Nanobody mutations at the surface of a helix-turn-helix domain-containing protein

The nanobody covers a patch of its target, a helix-turn-helix domain-containing protein, where one helix presents methionine and leucine beside two glutamates. The end of another helix, the loop after it and the C-terminus complete this part greasy, part acidic surface. All structures and binding effects here are computed, and none has been tested experimentally.

Target sequence: MIPIEEKRVAYRHPQLRELQARQESGFFLHPQVQLAWVEMAAELGTQALVVGILLQFRFLLSQKESVTLPKNFLARFGISRGAKQRALKNLENAGLVRVSRVTGHSSRIAPLKI

Starting nanobody: QVQLQESGGGLVQAGGSLRLSCAASGQTSDVRSTGWFRQAPGKEREFVALILRVKGYTYYADSVQGRFTISRDNAETTVYLQMNSLKPEDTAVYYCAASRRFIATRPEDIAYWGQGTQVTVSS

The predicted pose of the binder on its target:
Amino acid sequence: MIPIEEKRVAYRHPQLRELQARQESGFFLHPQVQLAWVEMAAELGTQALVVGILLQFRFLLSQKESVTLPKNFLARFGISRGAKQRALKNLENAGLVRVSRVTGHSSRIAPLKI
Amino acid sequence: QVQLQESGGGLVQAGGSLRLSCAASGQTSDVRSTGWFRQAPGKEREFVALILRVKGYTYYADSVQGRFTISRDNAETTVYLQMNSLKPEDTAVYYCAASRRFIATRPEDIAYWGQGTQVTVSS
């Protein structure tokens, strides 16, 4: 009764959704991260590149005007507190990020449009 | 320090073309972008074009997009501004500018300025 093509398409849709759900629970880079921004960050060194990519991930996921980069999150990627500070300074000096510093609060960071 | 030397300015009729050159010398390792600003009498310096060291990405002010082309030589010591379809409103002193920032479209982003070259477009 049901065409075999329709049956196969319907069956694939539920299975595909389950596979996509598993893939989305494993985090992905947002498709709106500009490769040019990544190329600029990479010129500043590997630690600046890693911090920059993690910033872009949190920024685009949050939909906020700025985000924090918790040290526990960065530590998962081998970024020490010192490396974080050097990377952010390099990114800021080169014009790729804005850093807002308020005494007694975590720094808030946003990538700058290019 | 970085020294920037402009050349190629002059007088041209509307619709004409000019090519500006900017030769950079000195300690340029920190320069991430080079470009051009211009200043008409009584106005602030305004962004015209820039070229990034990384991959040669280029950026243009809306007012010159499609008419001006920024480029550099293979040695990356000289930056050019090809100005086509010139209009009287393009009349200004043109400054070569170098920055430690990748995107440097404001005068305060500029680390080094040239002395300027006059471009005059007659109607």
């Amino acid at each position: 009764m049901i065409p075999i093509e329709e049956k196969r398409v319907a069956y694939r849709h539920p299975q595909l959704r389950e596979l996509q759900a598993r893939q989305e629970s494993g985090f992905f880079l947002h498709p709106q991260v500009q490769l040019a921004w990544v190329e600029m960050a990479a010129e500043l060194g590997t630690q600046a590149l890693v911090v920059g990519i993690l910033l872009q991930f949190r920024f685009l996921l949050s939909q906020k005007e700025s985000v924090t980069l918790p040290k526990n999150f960065l530590a998962r990627f081998g970024i020490s507190r010192g490396a974080k500070q050097r990377a952010l300074k390099n990114l800021e000096n080169a014009g790729l990020v804005r850093v807002s510093r308020v005494t007694g609060h975590s720094s808030r960071i946003a990538p700058l449009k290019i | 320090q970085v020294q920037l030397q402009e050349s190629g300015g002059g007088l041209v009729q509307a619709g004409g073309s000019l090519r500006l050159s900017c030769a950079a010398s000195g300690q340029t390792s920190d320069v991430r972008s080079t470009g051009w600003f211009r200043q008409a009498p009584g106005k602030e310096r305004e962004f015209v074009a820039l070229i990034l060291r990384v991959k040669g990405y280029t950026y243009y002010a809306d007012s010159v997009q499609g008419r001006f082309t920024i480029s550099r030589d293979n040695a990356e010591t000289t930056v050019y501004l090809q100005m086509n379809s010139l209009k009287p409103e393009d009349t200004a002193v043109y400054y070569c500018a170098a920055s430690r920032r990748f995107i440097a479209t404001r005068p305060e982003d500029i680390a080094y300025w040239g002395q300027g070259t006059q471009v005059t477009v007659s109607s």

Numbering runs sequentially along each chain, not by an antibody scheme, and residues belong to the binder unless labelled as the target's. Initially, CDR2 lies against the helix carrying target E39 and M40, while CDR3 reaches across to target A94 and I114. Each round mutates the template, meaning the best design so far.

1. V54F enlarges a CDR2 valine that rests against target E39. Computed against the template, the mutation is strongly negative for binding. No reliable bound arrangement emerges. The ring may be hard to accommodate within the loop as it stands, but there are no contacts to confirm that.

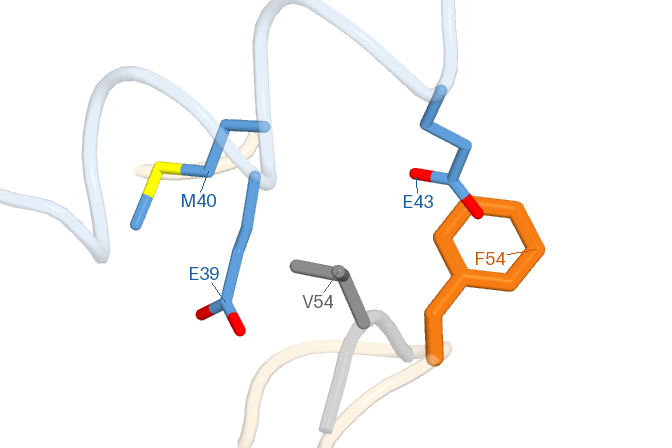
V54F overlaid on the earlier design's pose near target E39, M40 and E43, with the old side chain gray, the new one orange and target residues blue. The close-ups each come from a single predicted structure, whose polar contacts are dashed; some don't hold up in repeat predictions, and the text doesn't count them.

2. F102G+I103F alters CDR3, where F102 touches target M40, E43, L44, A94 and L96 and makes a backbone hydrogen bond to that alanine, while I103 meets target I114. Predicted binding worsens sharply, and the binder cannot be placed with confidence. Removing such a well-connected ring is a plausible cause, though the extra bulk at 103 could contribute.

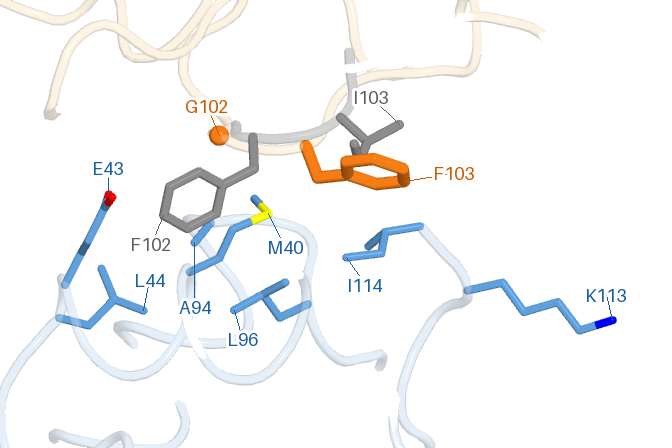
F102G+I103F with target M40, E43, L44, A94, L96 and I114.

3. L52D puts an acid in place of a CDR2 leucine lying against target M40. This variant's predicted engagement with the target fades severely. It has no dependable pose, probably because a carboxylate gives up water and gains little in return beside a methionine.

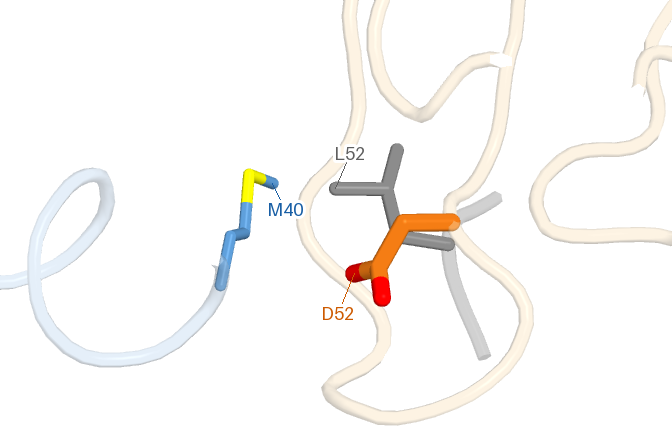
L52D beside target M40.

4. I103V trims one carbon from the side chain touching target I114. The variant is predicted to associate more readily and becomes the template. V103 keeps that contact, and V54 now also reaches target M40. The shorter branched side chain may let the loops settle more snugly.

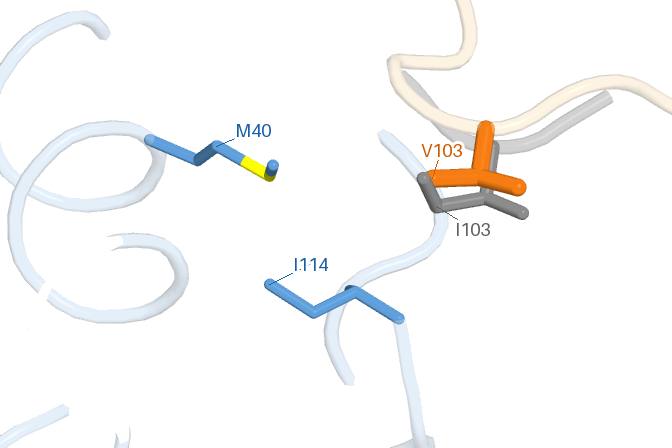
I103V with target M40 and I114.

5. F102Y+V103Q adds polarity to the ring lying among target M40, E43, L44, A94 and L96, and to the valine against target I114. With both applied, binding is expected to go down. Y102 keeps the backbone bond and hydrogen-bonds to target E43, but no longer packs against that glutamate or target L44. Q103 still meets target I114. The new bond may not repay the lost nonpolar fit, although neither mutation is isolated.

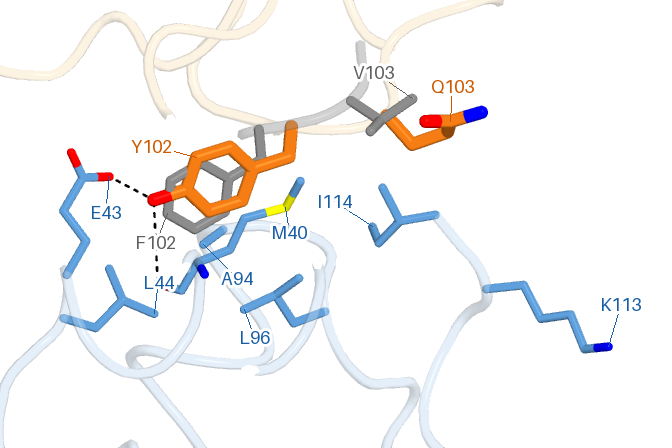
F102Y+V103Q among target M40, E43, L44, A94, L96 and I114.

6. L52V shortens the leucine against target M40 while keeping it hydrophobic. The computed effect on binding is positive, so V52 joins V103 in the template. V52 still touches target M40, while V54 loses its contact with target E39. A compact side chain here may give CDR2 room to adjust.

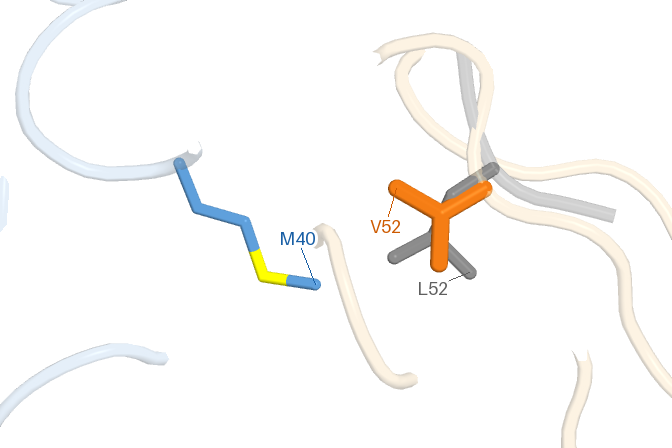
L52V next to target M40.

7. I110A cuts back a CDR3 isoleucine that has no lasting contact with the target. Predicted binding holds, and the template keeps I110. Alanine makes no steady contact either, which presumably explains the indifference.

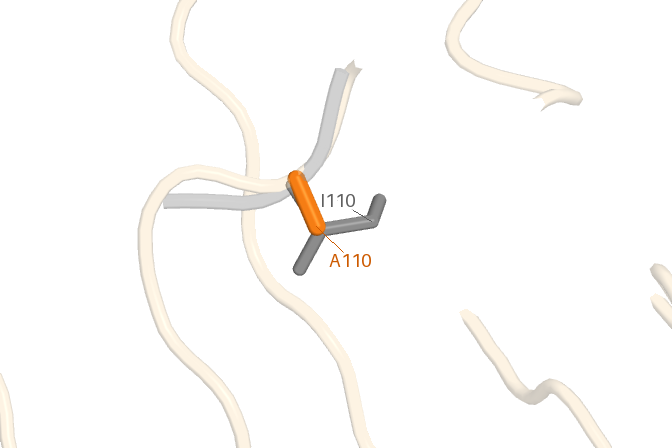
I110A, with no target residue near enough to draw.

8. R32E reverses the charge of a CDR1 arginine that leans on target A94. The variant's engagement is predicted to fade. E32 has no persistent partner, perhaps because it is shorter, and its negative charge may be unwelcome near an already acidic patch.

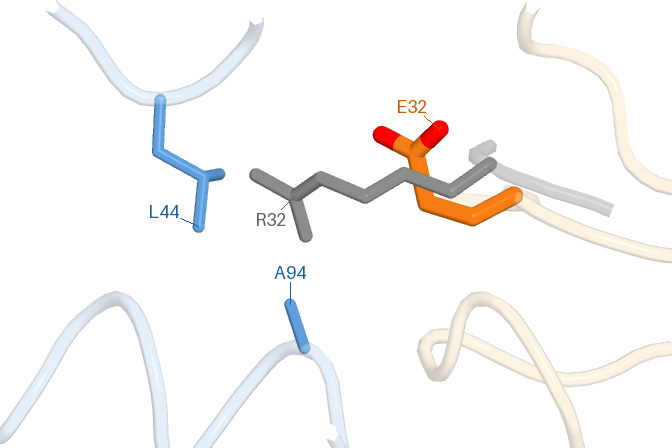
R32E with target L44 and A94.

9. Y57L replaces a CDR2 tyrosine that covers target A36, E39 and M40 and hydrogen-bonds to the glutamate. The variant is modelled to associate far less readily, with no trustworthy placement on the target. Leucine offers neither the flat ring nor the hydroxyl, so hydrophobicity alone seems insufficient here.

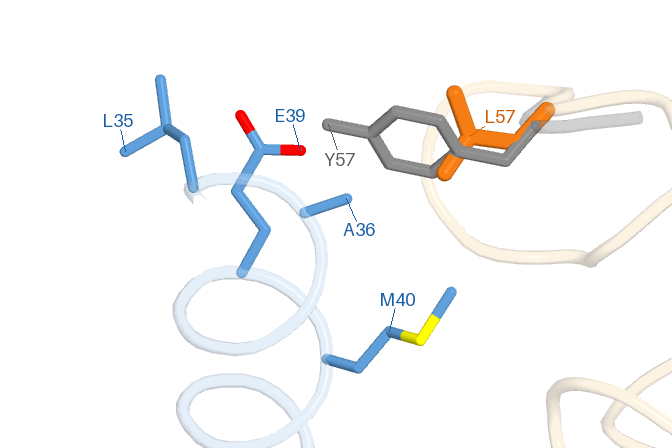
Y57L against target L35, A36, E39 and M40.

10. R101H exchanges a CDR3 arginine lying along target A94 and G95. With histidine there, binding is expected to stay flat, and R101 remains in the template. H101 touches the same residues, suggesting that covering this end of the helix matters more than carrying a full positive charge.

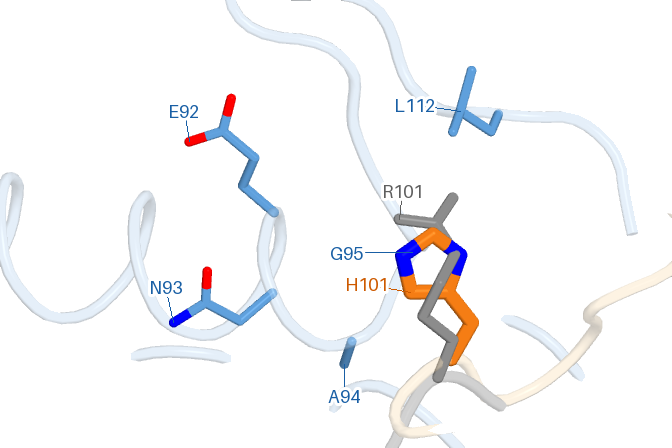
R101H near target E92, N93, A94, G95 and L112.

11. F102R puts a charged chain in place of the ring contacting target M40, E43, L44, A94 and L96. Computed against the template, it is strongly negative for binding, and no convincing complex forms. Arginine could in principle pair with target E43, but the mostly nonpolar surroundings probably suit a phenyl ring much better.

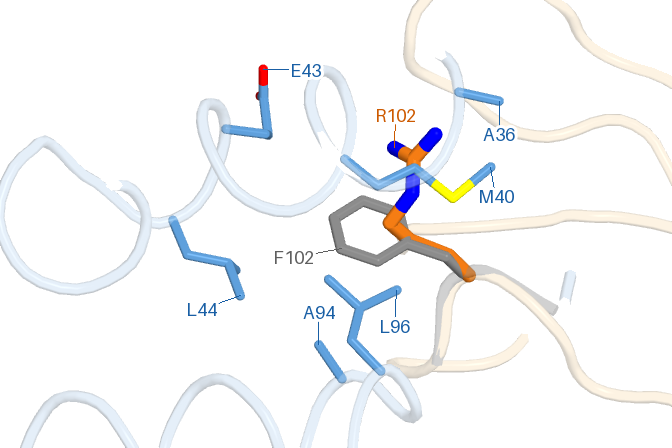
F102R overlaid on the earlier design's pose, with target M40, E43, L44, A94 and L96.

12. V52L+K55R restores leucine against target M40 and replaces a lysine that packs and forms a salt bridge with target E39. Predicted binding worsens greatly. Yet both positions keep their contacts, salt bridge included, and V54 regains target E39, so the contacts do not explain the drop. Undoing round 6 probably costs something, and the bulkier arginine may add to it.

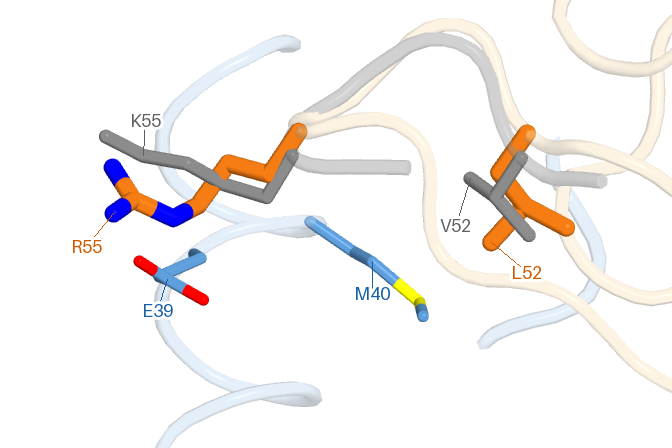
V52L+K55R with target E39 and M40.

13. V54R swaps the valine touching target M40 for a long, positive side chain. Modelled engagement remains steady, and the template is unchanged. R54 gives up the methionine contact and forms a salt bridge with target E43, apparently a roughly even trade.

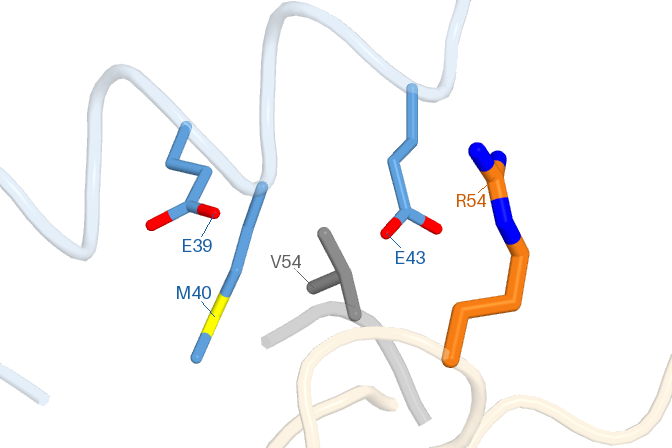
V54R beside target E39, M40 and E43.

14. Y59F+F102G removes the hydroxyl from a CDR2 tyrosine resting on target I114, along with the ring that spans target M40, E43, L44, A94 and L96. The variant is predicted to associate far less readily, and its position on the target is uncertain. The resemblance to round 2 points toward F102G, though both rounds include a second mutation.

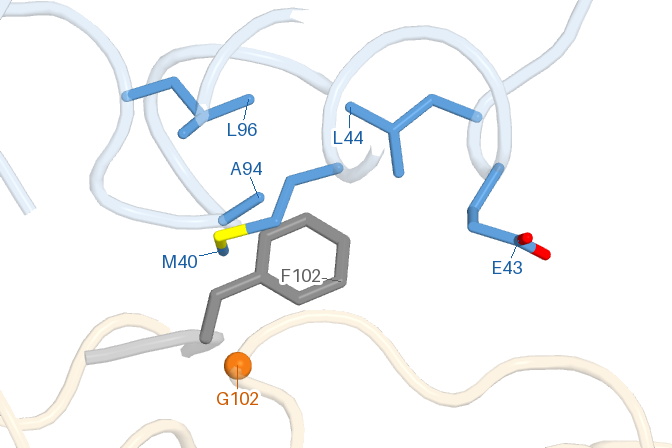
F102G with target M40, E43, L44, A94 and L96.

15. V54F+G56D enlarges the valine against target M40 and puts aspartate at a glycine with no steady target contact. With this pair applied, predicted binding goes up, and both enter the template. F54 lies across target E39, M40 and E43, D56 finds no lasting partner, and V52 loses touch with target M40. The broader packing may help, but V54F also features in the large loss of round 1. Its value seems to depend on D56, V52, V103 or some combination.

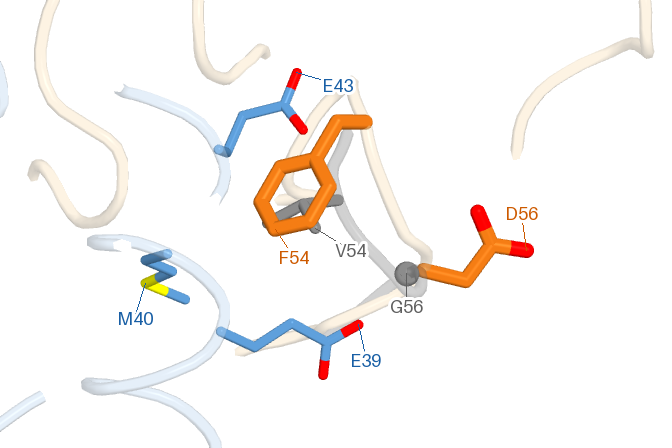
V54F+G56D with target E39, M40 and E43.

16. Y59F, now alone, takes the hydroxyl off the tyrosine against target I114. The computed result is negative for binding. F59 only grazes target M40 and I114, so the hydroxyl may help position the ring, even without a hydrogen bond to the target.

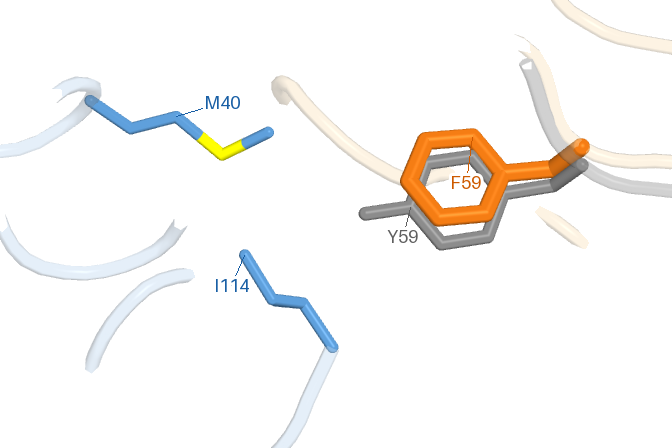
Y59F near target M40 and I114.

17. Y59F+V103L changes both residues that rest on target I114. Predicted binding worsens steeply. F59 lies against target M40 and I114, and L103 keeps target I114, so missing contacts are not the explanation. The loss exceeds that of Y59F alone, suggesting that leucine's size or branching fits position 103 less well than valine's.

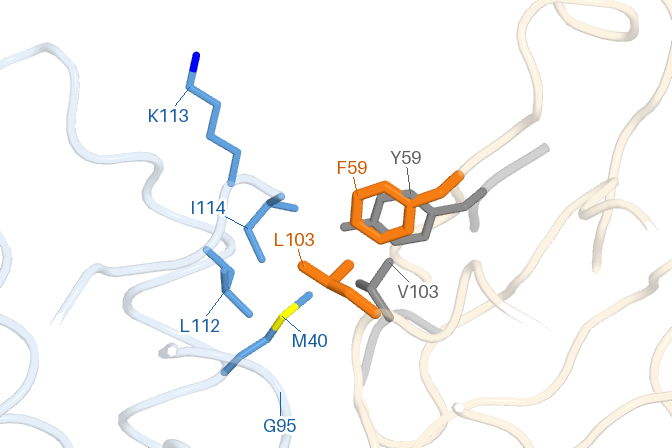
Y59F+V103L with target M40, G95, L112, K113 and I114.

The best design is the round 15 template, carrying L52V+V54F+G56D+I103V. Its predicted binding is far better than that of the starting nanobody, and its interface is modelled with confidence.

Final nanobody: QVQLQESGGGLVQAGGSLRLSCAASGQTSDVRSTGWFRQAPGKEREFVALIVRFKDYTYYADSVQGRFTISRDNAETTVYLQMNSLKPEDTAVYYCAASRRFVATRPEDIAYWGQGTQVTVSS

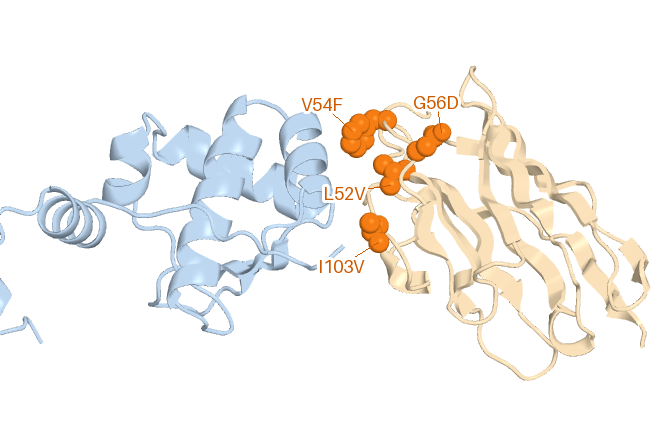
The whole final complex, with the target pale blue, the binder pale orange and side chains that differ from the start as orange spheres.

For this target, the predictions favor aromatic rings around target M40. F102 bridges the two helices and bonds to the backbone of target A94, while Y57 combines packing with a hydrogen bond to target E39. Phenylalanine at 54 extends that coverage, but is favored only in the design that also has V52, D56 and V103. Beside the rings, compact hydrophobic residues do best, with valine preferred at both 52 and 103.

Around this core, the predictions favor keeping tyrosine at 59 against target I114, lysine at 55 paired with target E39, and arginine at 32 against target A94. Position 101 accepts histidine, and 110 accepts alanine. They argue against acids at 32 or 52, leucine at 57, and any of the tested replacements for F102. Even conservative swaps deserve caution, since a variant can keep its contacts and still be predicted to bind much more weakly.